User: The target is a DUF2283 domain-containing protein from Methanosarcinales.

Target sequence: MRIKVDLESDALYFRISEDPIEESEEISKGLILDYDAKGKVIGIEILDVKGKFKIEDLTGLKLELPTIAKAEA

Starting nanobody, numbered sequentially: DVQLVESGGGLVQPGGSLRLSCAASGRSISDLSTGWFRQAPGKEREFVVAITRDGRIVDAVSLEGRFTISRDNAKNTVYLQINSLRPEDTAVYYCASNASLSLLALLDASSYRYWGQGTLVTVSS

Predicted structure:
Amino acid sequence: MRIKVDLESDALYFRISEDPIEESEEISKGLILDYDAKGKVIGIEILDVKGKFKIEDLTGLKLELPTIAKAEA
Amino acid sequence: DVQLVESGGGLVQPGGSLRLSCAASGRSISDLSTGWFRQAPGKEREFVVAITRDGRIVDAVSLEGRFTISRDNAKNTVYLQINSLRPEDTAVYYCASNASLSLLALLDASSYRYWGQGTLVTVSS
């Protein structure tokens, strides 16, 4: 998964998969989902990043795994 | 079902300007997000500029605003205006399109389903 932040565009983007984007919709103001051909969400864009986040909170990523489940890599 | 054809490439002198065209068929460009990419000899394809179907624009910061995207919906054509041309701008320029509304998705070539054949721009010294 790749994460992009662009403060000039005031946007945060999560790219979950590198498949082509077949469909896209803004499901609420400032929240956009991108879908692959199977209807899976492969991208999430959040707008108004400066209004929603402290920028210093975006400088790190911590993945926390539950003790009874873990992410498959 | 979408076809993209670039044109307008050629030989130009440094400091010159050039406008590339990307003519679309099969769908209206108002329903598509469109991006321009380029690939110089021996280098990887790189992002230049893109416009979402709802009109938001993102460009490559390293290109210092010399590249401007625009659309003419009546001609179903997207344009790339290149100003202050430099020898490093020599490349094959590609237009591409997809259905995404996400501005930052357009930075990635992997987002685009439809691609043109490319048009060569050569900037002589």

Model: All structures and binding outcomes here are predictions from modelling, not measurements.

User: The first trial makes L101I+L103V+S111P in the binder's CDR3. What happens?

Model: The modelled interface is about as good as before, so the starting design remains the reference. I101 and V103 keep their backbone hydrogen bonds to the target's S24 and E45. P111 trades serine's hydrogen bond to target R15 for packing against it, and retains the backbone bond to target I21. Preserving these main-chain bonds may be why little changes.

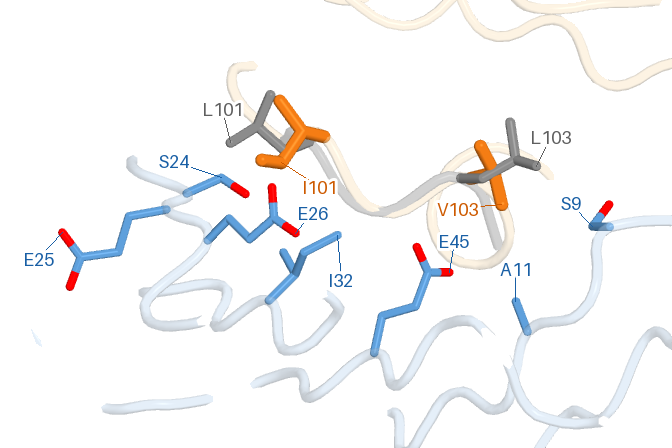
L101I+L103V near target S24, I32 and E45, with old side chains gray, new ones orange and target residues blue. Throughout, dashed lines are the polar contacts of just the one model drawn; the description keeps to bonds found in a majority of the models.

User: What about S100D+L104F+L107F?

Model: This is a large predicted loss, with no reliable bound structure. In the reference, S100 hydrogen-bonds to the target's D34, so an aspartate could bring two negative charges together. L104 nestles among target K4, D6, A11, L12 and Y13, where phenylalanine may fit poorly, while L107 only grazes target K4. The edits' separate effects are unknown.

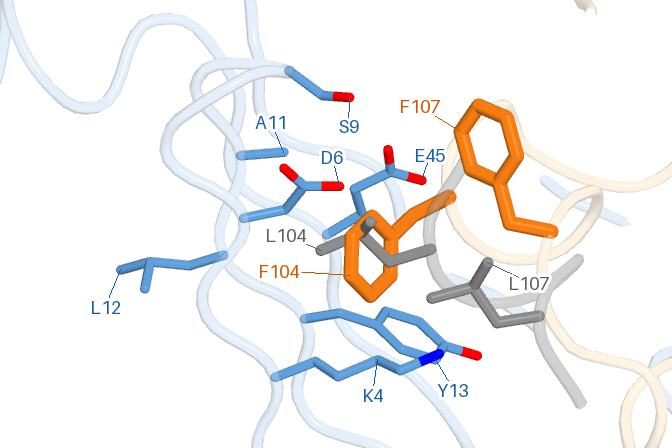
L104F+L107F with target K4, D6, A11 and Y13.

User: And S111R alone?

Model: It ranks far lower, and the binder cannot be placed with confidence. S111 lies against the target's I21 and hydrogen-bonds to its R15. Arginine probably brings too much bulk, as well as a positive charge beside another.

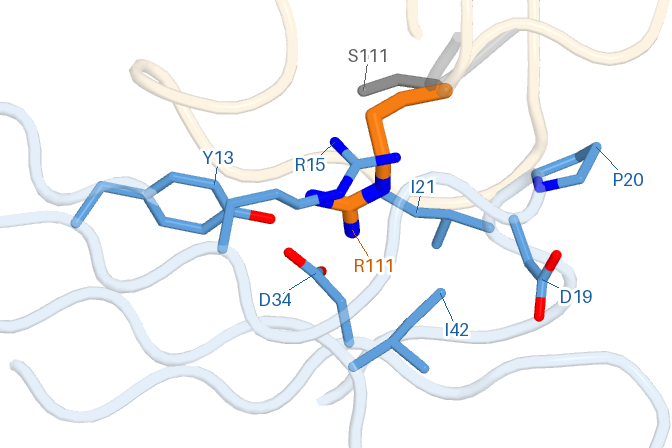
S111R laid onto the reference pose, with target R15, I21 and D34.

User: How does L101D+L104V+R113S fare?

Model: The modelled interaction gets weaker. D101 keeps its backbone bond to target S24 but stops packing on E25 and I32. The shorter V104 loses the target's D6, A11 and L12, along with the backbone bond to K4. S113, also in CDR3, replaces a salt bridge to target E22 with hydrogen bonds to E22 and the I21 backbone. Reduced packing and weaker charge pairing could both contribute.

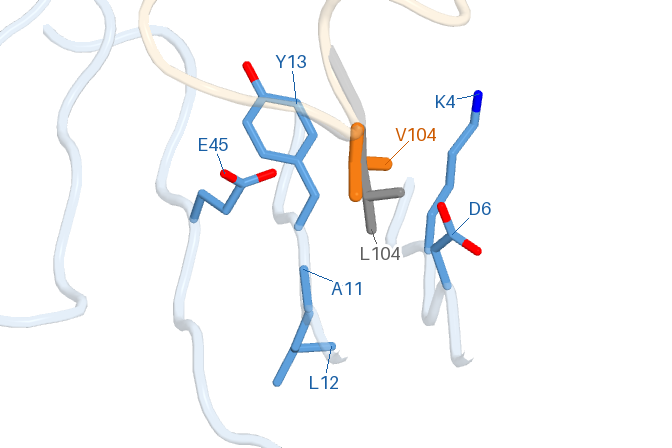
L104V with target K4, D6, A11, L12 and Y13.

User: What does S111Y do?

Model: It is computed to be strongly unfavorable, leaving no dependable pose. Tyrosine is uncharged, so charge alone cannot explain both this result and arginine's. The space beside target R15 and I21 seems to suit compact residues such as serine or proline.

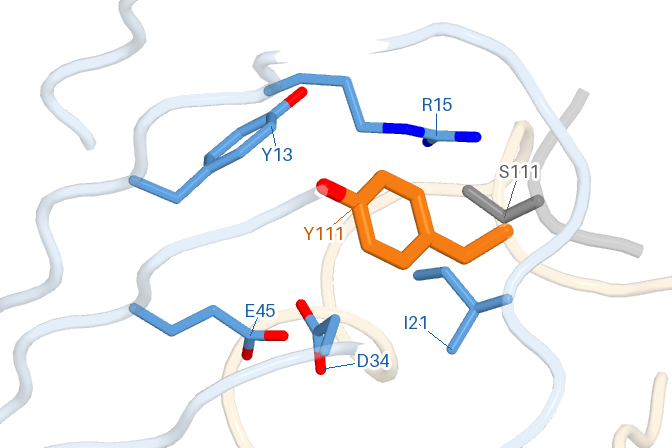
S111Y with target Y13, R15 and I21.

User: Next is S100N+L101R+S110T.

Model: The ranking is essentially unchanged. N100 still packs on target I21 but lacks the hydrogen bond to D34. R101 holds on to target S24 and E25 while leaving I32, and T110 gives up serine's hydrogen bond to target E18. Elsewhere, the binder's R56 swaps its salt bridge with target E45 for packing on L47. None of the lost bonds appears indispensable in this combination.

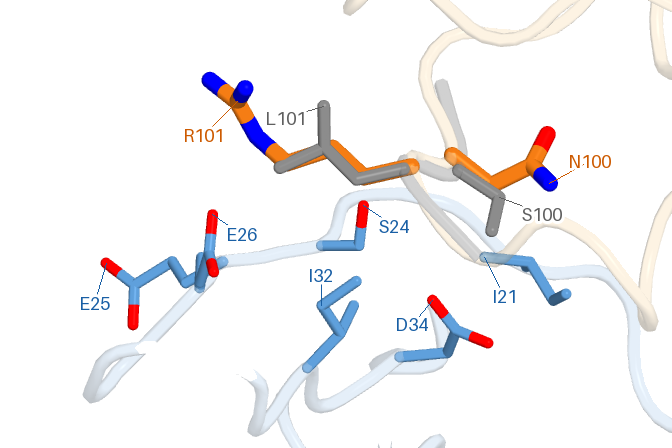
S100N+L101R with target I21, S24, E25 and D34.

User: What if the only edit is L101A?

Model: There is no appreciable predicted gain or loss. Alanine gives up leucine's packing on target S24, E25 and I32, yet keeps the backbone hydrogen bond to S24. That suggests the main chain matters more here than the leucine side chain.

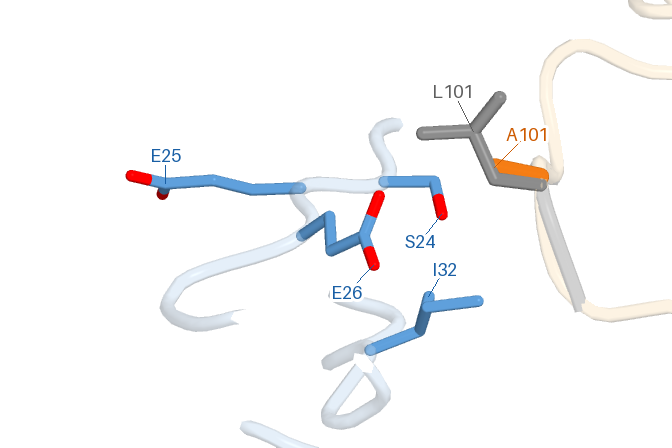
L101A with target S24, E25 and I32.

User: And A99P+S100G+S111G?

Model: The modelled interaction stays about as strong. P99 packs on target E22, which alanine only brushed. The glycines lose the serines' hydrogen bonds and make just faint contact, while the binder's S110 finds new bonds to target R2 and R15. These may compensate, but removing side chains at 100 and 111 is tolerated in this setting.

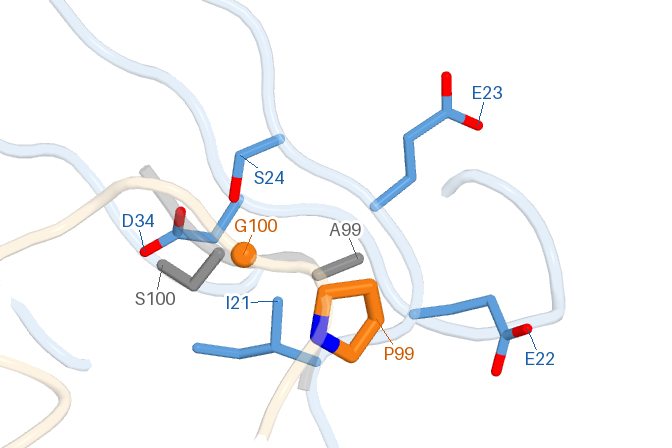
A99P+S100G with target I21, E22 and D34.

User: Where does L101Y+L104H+S110M land?

Model: It ranks about level with the reference. Y101 packs on target S24 and I32, and M110 loses the hydrogen bond to target E18. H104 packs less widely than leucine, but keeps both backbone bonds, to target K4 and E45, and adds hydrogen bonds to D6 and E45. Polar contacts with this acidic pair may make up for the lost packing.

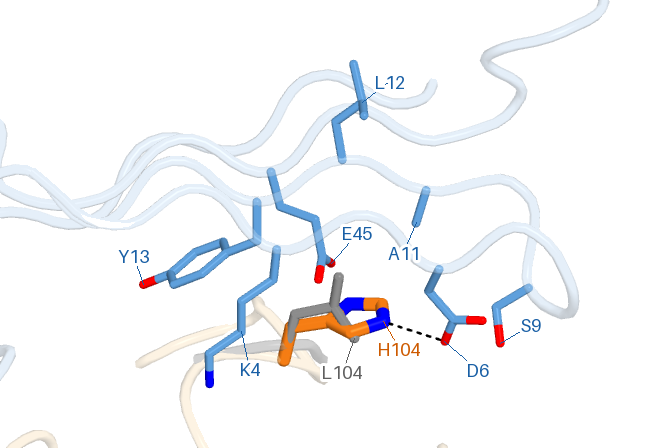
L104H with target K4, D6, Y13 and E45.

User: What happens with S100F?

Model: The modelled interface deteriorates sharply, and no trustworthy pose emerges. Serine sits between the target's I21 and D34. Since asparagine and glycine were tolerated without the D34 bond, crowding by the ring is the likelier explanation.

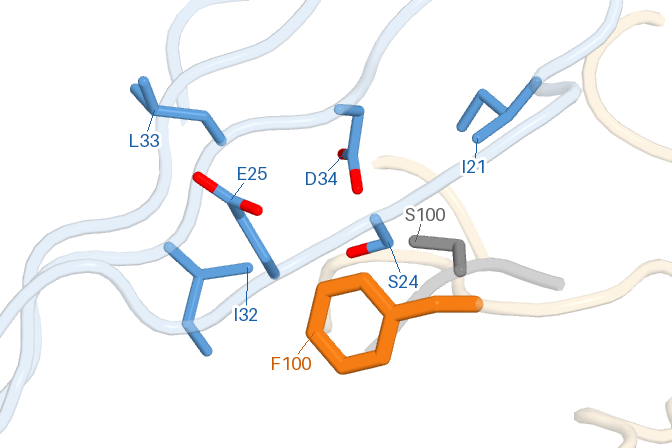
S100F laid onto the reference pose, with target I21, I32 and D34.

User: How about R56G+L103G+L104K?

Model: The design ranks much lower, and its placement is uncertain. R56G removes the CDR2 side chain that pairs with target E45. Glycine at 103 may loosen the stretch of backbone bonded to E45, and lysine at 104 puts a charge into a partly hydrophobic site near target K4. Any of them could be responsible.

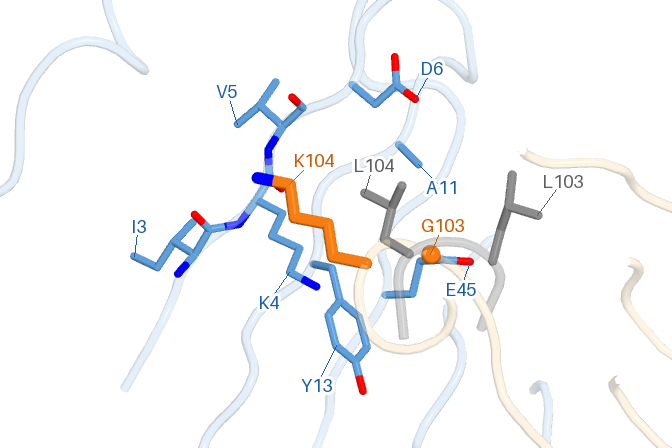
L103G+L104K laid onto the reference pose, with target K4, Y13 and E45.

User: What does N98V do?

Model: It is a predicted gain, and this design becomes the reference. The CDR3 asparagine only skimmed target I21, whereas valine packs against it. A small hydrophobic side chain plausibly suits that isoleucine better than a polar amide. The gain comes even though the binder's R53 loses its hydrogen bond to the target's S24 backbone.

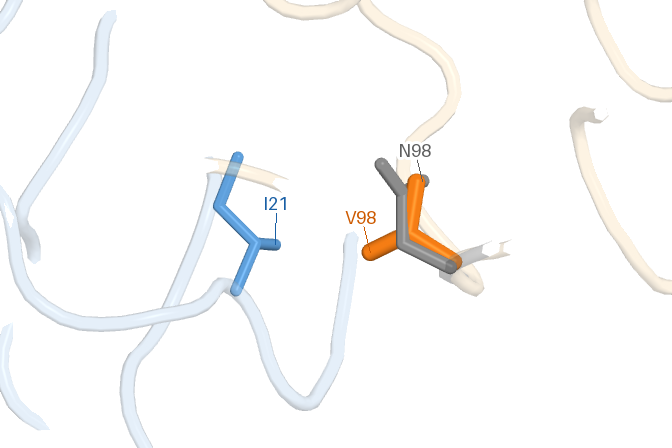
N98V with target I21.

User: With V98 in place, what about S100T+S110A+S111K?

Model: This is computed to be highly unfavorable. T100 keeps serine's contacts, and A110 loses the bond to target E18. K111 packs on target R15 and I21 and reaches the backbone of S17 and D19, but the binder's D108 loses its salt bridges to target R2 and K4. A long residue at 111 may displace the loop, which would fit arginine and tyrosine there, though this trial does not isolate it.

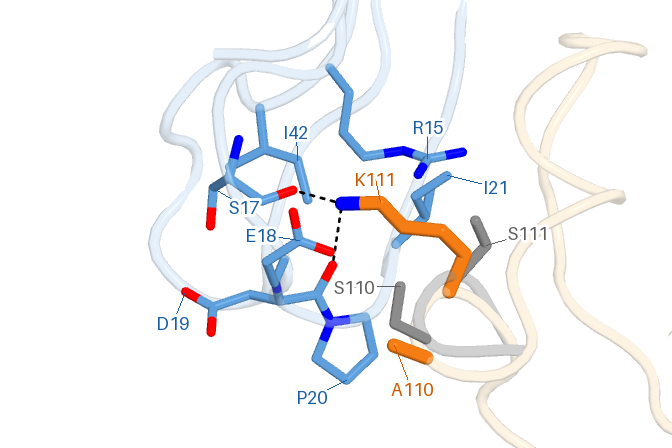
S110A+S111K with target R15, E18, D19 and I21.

User: And V98Y?

Model: The modelled interaction gets much weaker. Tyrosine still packs on target I21. The binder's R27 and A99 gain contacts with target E23, while its R56 loses the salt bridge to E45. The larger ring may shift the binder, but these contacts do not explain the size of the drop.

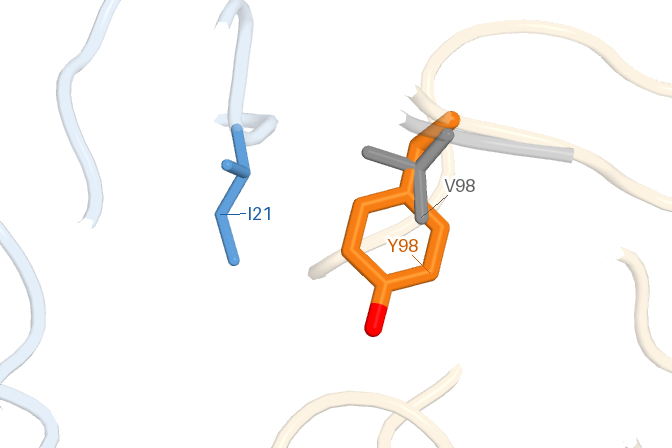
V98Y with target I21.

User: What comes of L103F?

Model: It ranks lower. Phenylalanine keeps the backbone bond to target E45 and adds packing on S9, but the binder's R56 again parts from E45. The ring may disturb that neighborhood. The same salt bridge vanished in an earlier trial without a net cost, so its loss is at most a partial explanation.

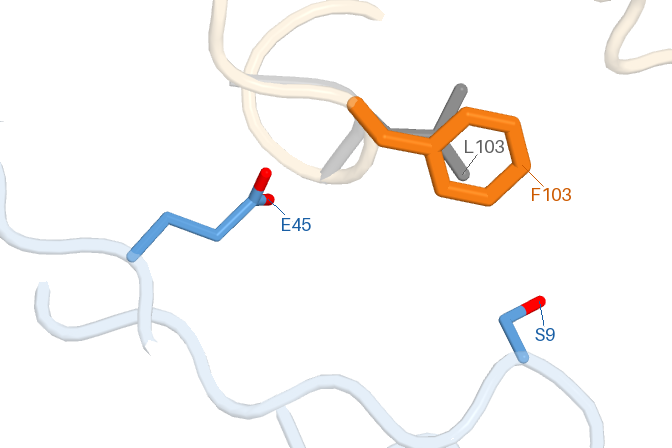
L103F with target S9 and E45.

User: How does R56Y+S100D+S110N compare?

Model: It is a large predicted loss, without a credible bound arrangement. Tyrosine cannot form R56's salt bridge to target E45, and N110 replaces the serine bonded to target E18. Both trials containing S100D lose their pose, consistent with repulsion from target D34, although other edits accompany it each time.

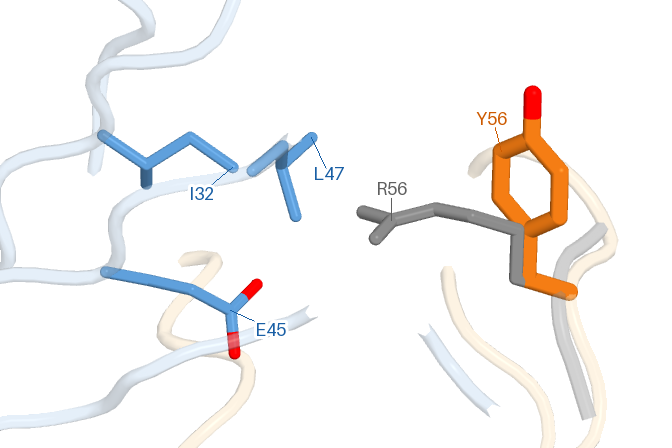
R56Y laid onto the reference pose, with target I32, E45 and L47.

User: What about V58L+L101R+L107D?

Model: The modelled interface improves, and all three edits carry into the new reference. D107 forms a salt bridge with target K4, which leucine hardly reached. R101 keeps leucine's contacts and adds a hydrogen bond to the target's S24 backbone. In CDR2, L58 lightly touches target D6, where valine had no consistent contact. The new charge pair is a plausible source of the gain, but none of these edits is tested alone.

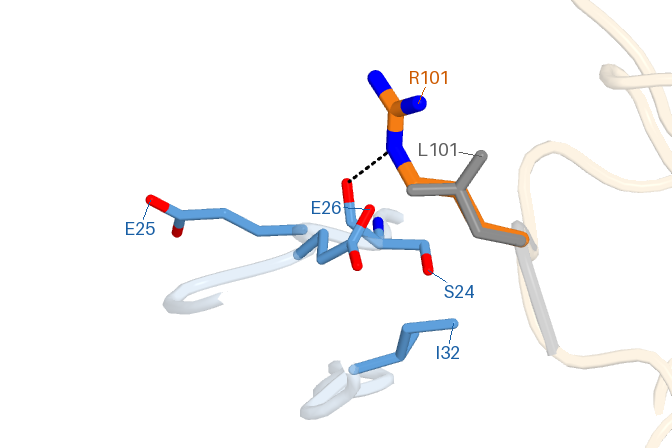
L101R with target S24, E25 and I32.

User: And V98P+L103A+L104Y?

Model: The design ranks far lower, with no convincing pose. Proline may distort the loop where V98 meets target I21, alanine trims the residue whose backbone bonds to target E45, and tyrosine may overfill L104's site beside target Y13. Their contributions cannot be separated.

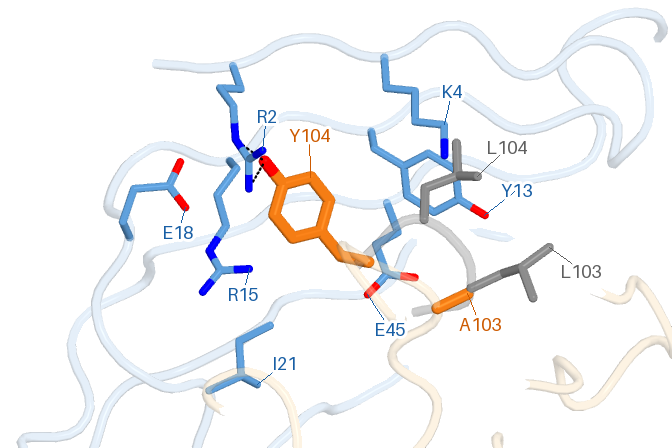
L103A+L104Y with target K4, Y13, R15 and E45.

User: Which design is best overall?

Model: The one carrying V58L+N98V+L101R+L107D. It ranks far higher than the start, and its interface is predicted with confidence.

Final sequence: DVQLVESGGGLVQPGGSLRLSCAASGRSISDLSTGWFRQAPGKEREFVVAITRDGRILDAVSLEGRFTISRDNAKNTVYLQINSLRPEDTAVYYCASVASRSLLALDDASSYRYWGQGTLVTVSS

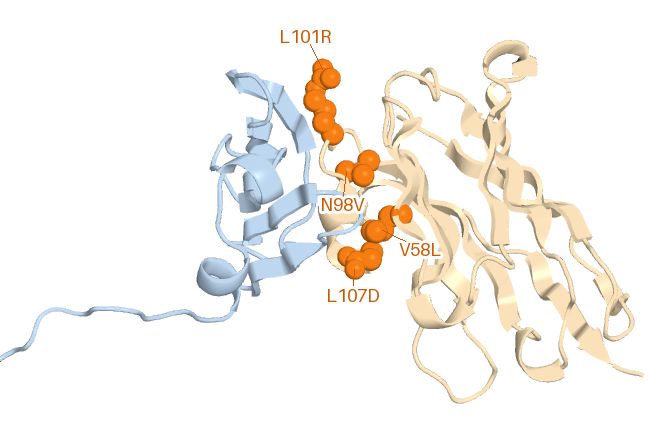
The final complex, with the target pale blue, the binder pale orange and side chains that differ from the start as orange spheres.

User: What does this target want from a binder?

Model: The predictions favor a CDR3 anchored by backbone hydrogen bonds, from 101 to target S24, from 103 and 104 to E45, from 104 to K4, and from 111 to I21. Leucine at 104 fills the site around target A11 and Y13, with histidine tolerated in one combination. Valine at 98 gives compact hydrophobic packing on target I21, and serines at 100 and 102 hydrogen-bond to target D34.

Complementary charges surround this core. The binder's D107 and D108 meet the target's basic patch of R2, K4 and R15, while its R56 and R113 pair with target E45 and E22. Position 101 accepts varied side chains, and 110 also tolerates changes.

The predictions disfavor bulky residues at 100 and 111 and the aromatic rings tried at 98 and 103. With less certainty, since these edits only appear in combinations, they also argue against aspartate at 100, removing R56, and valine, lysine, phenylalanine or tyrosine at 104.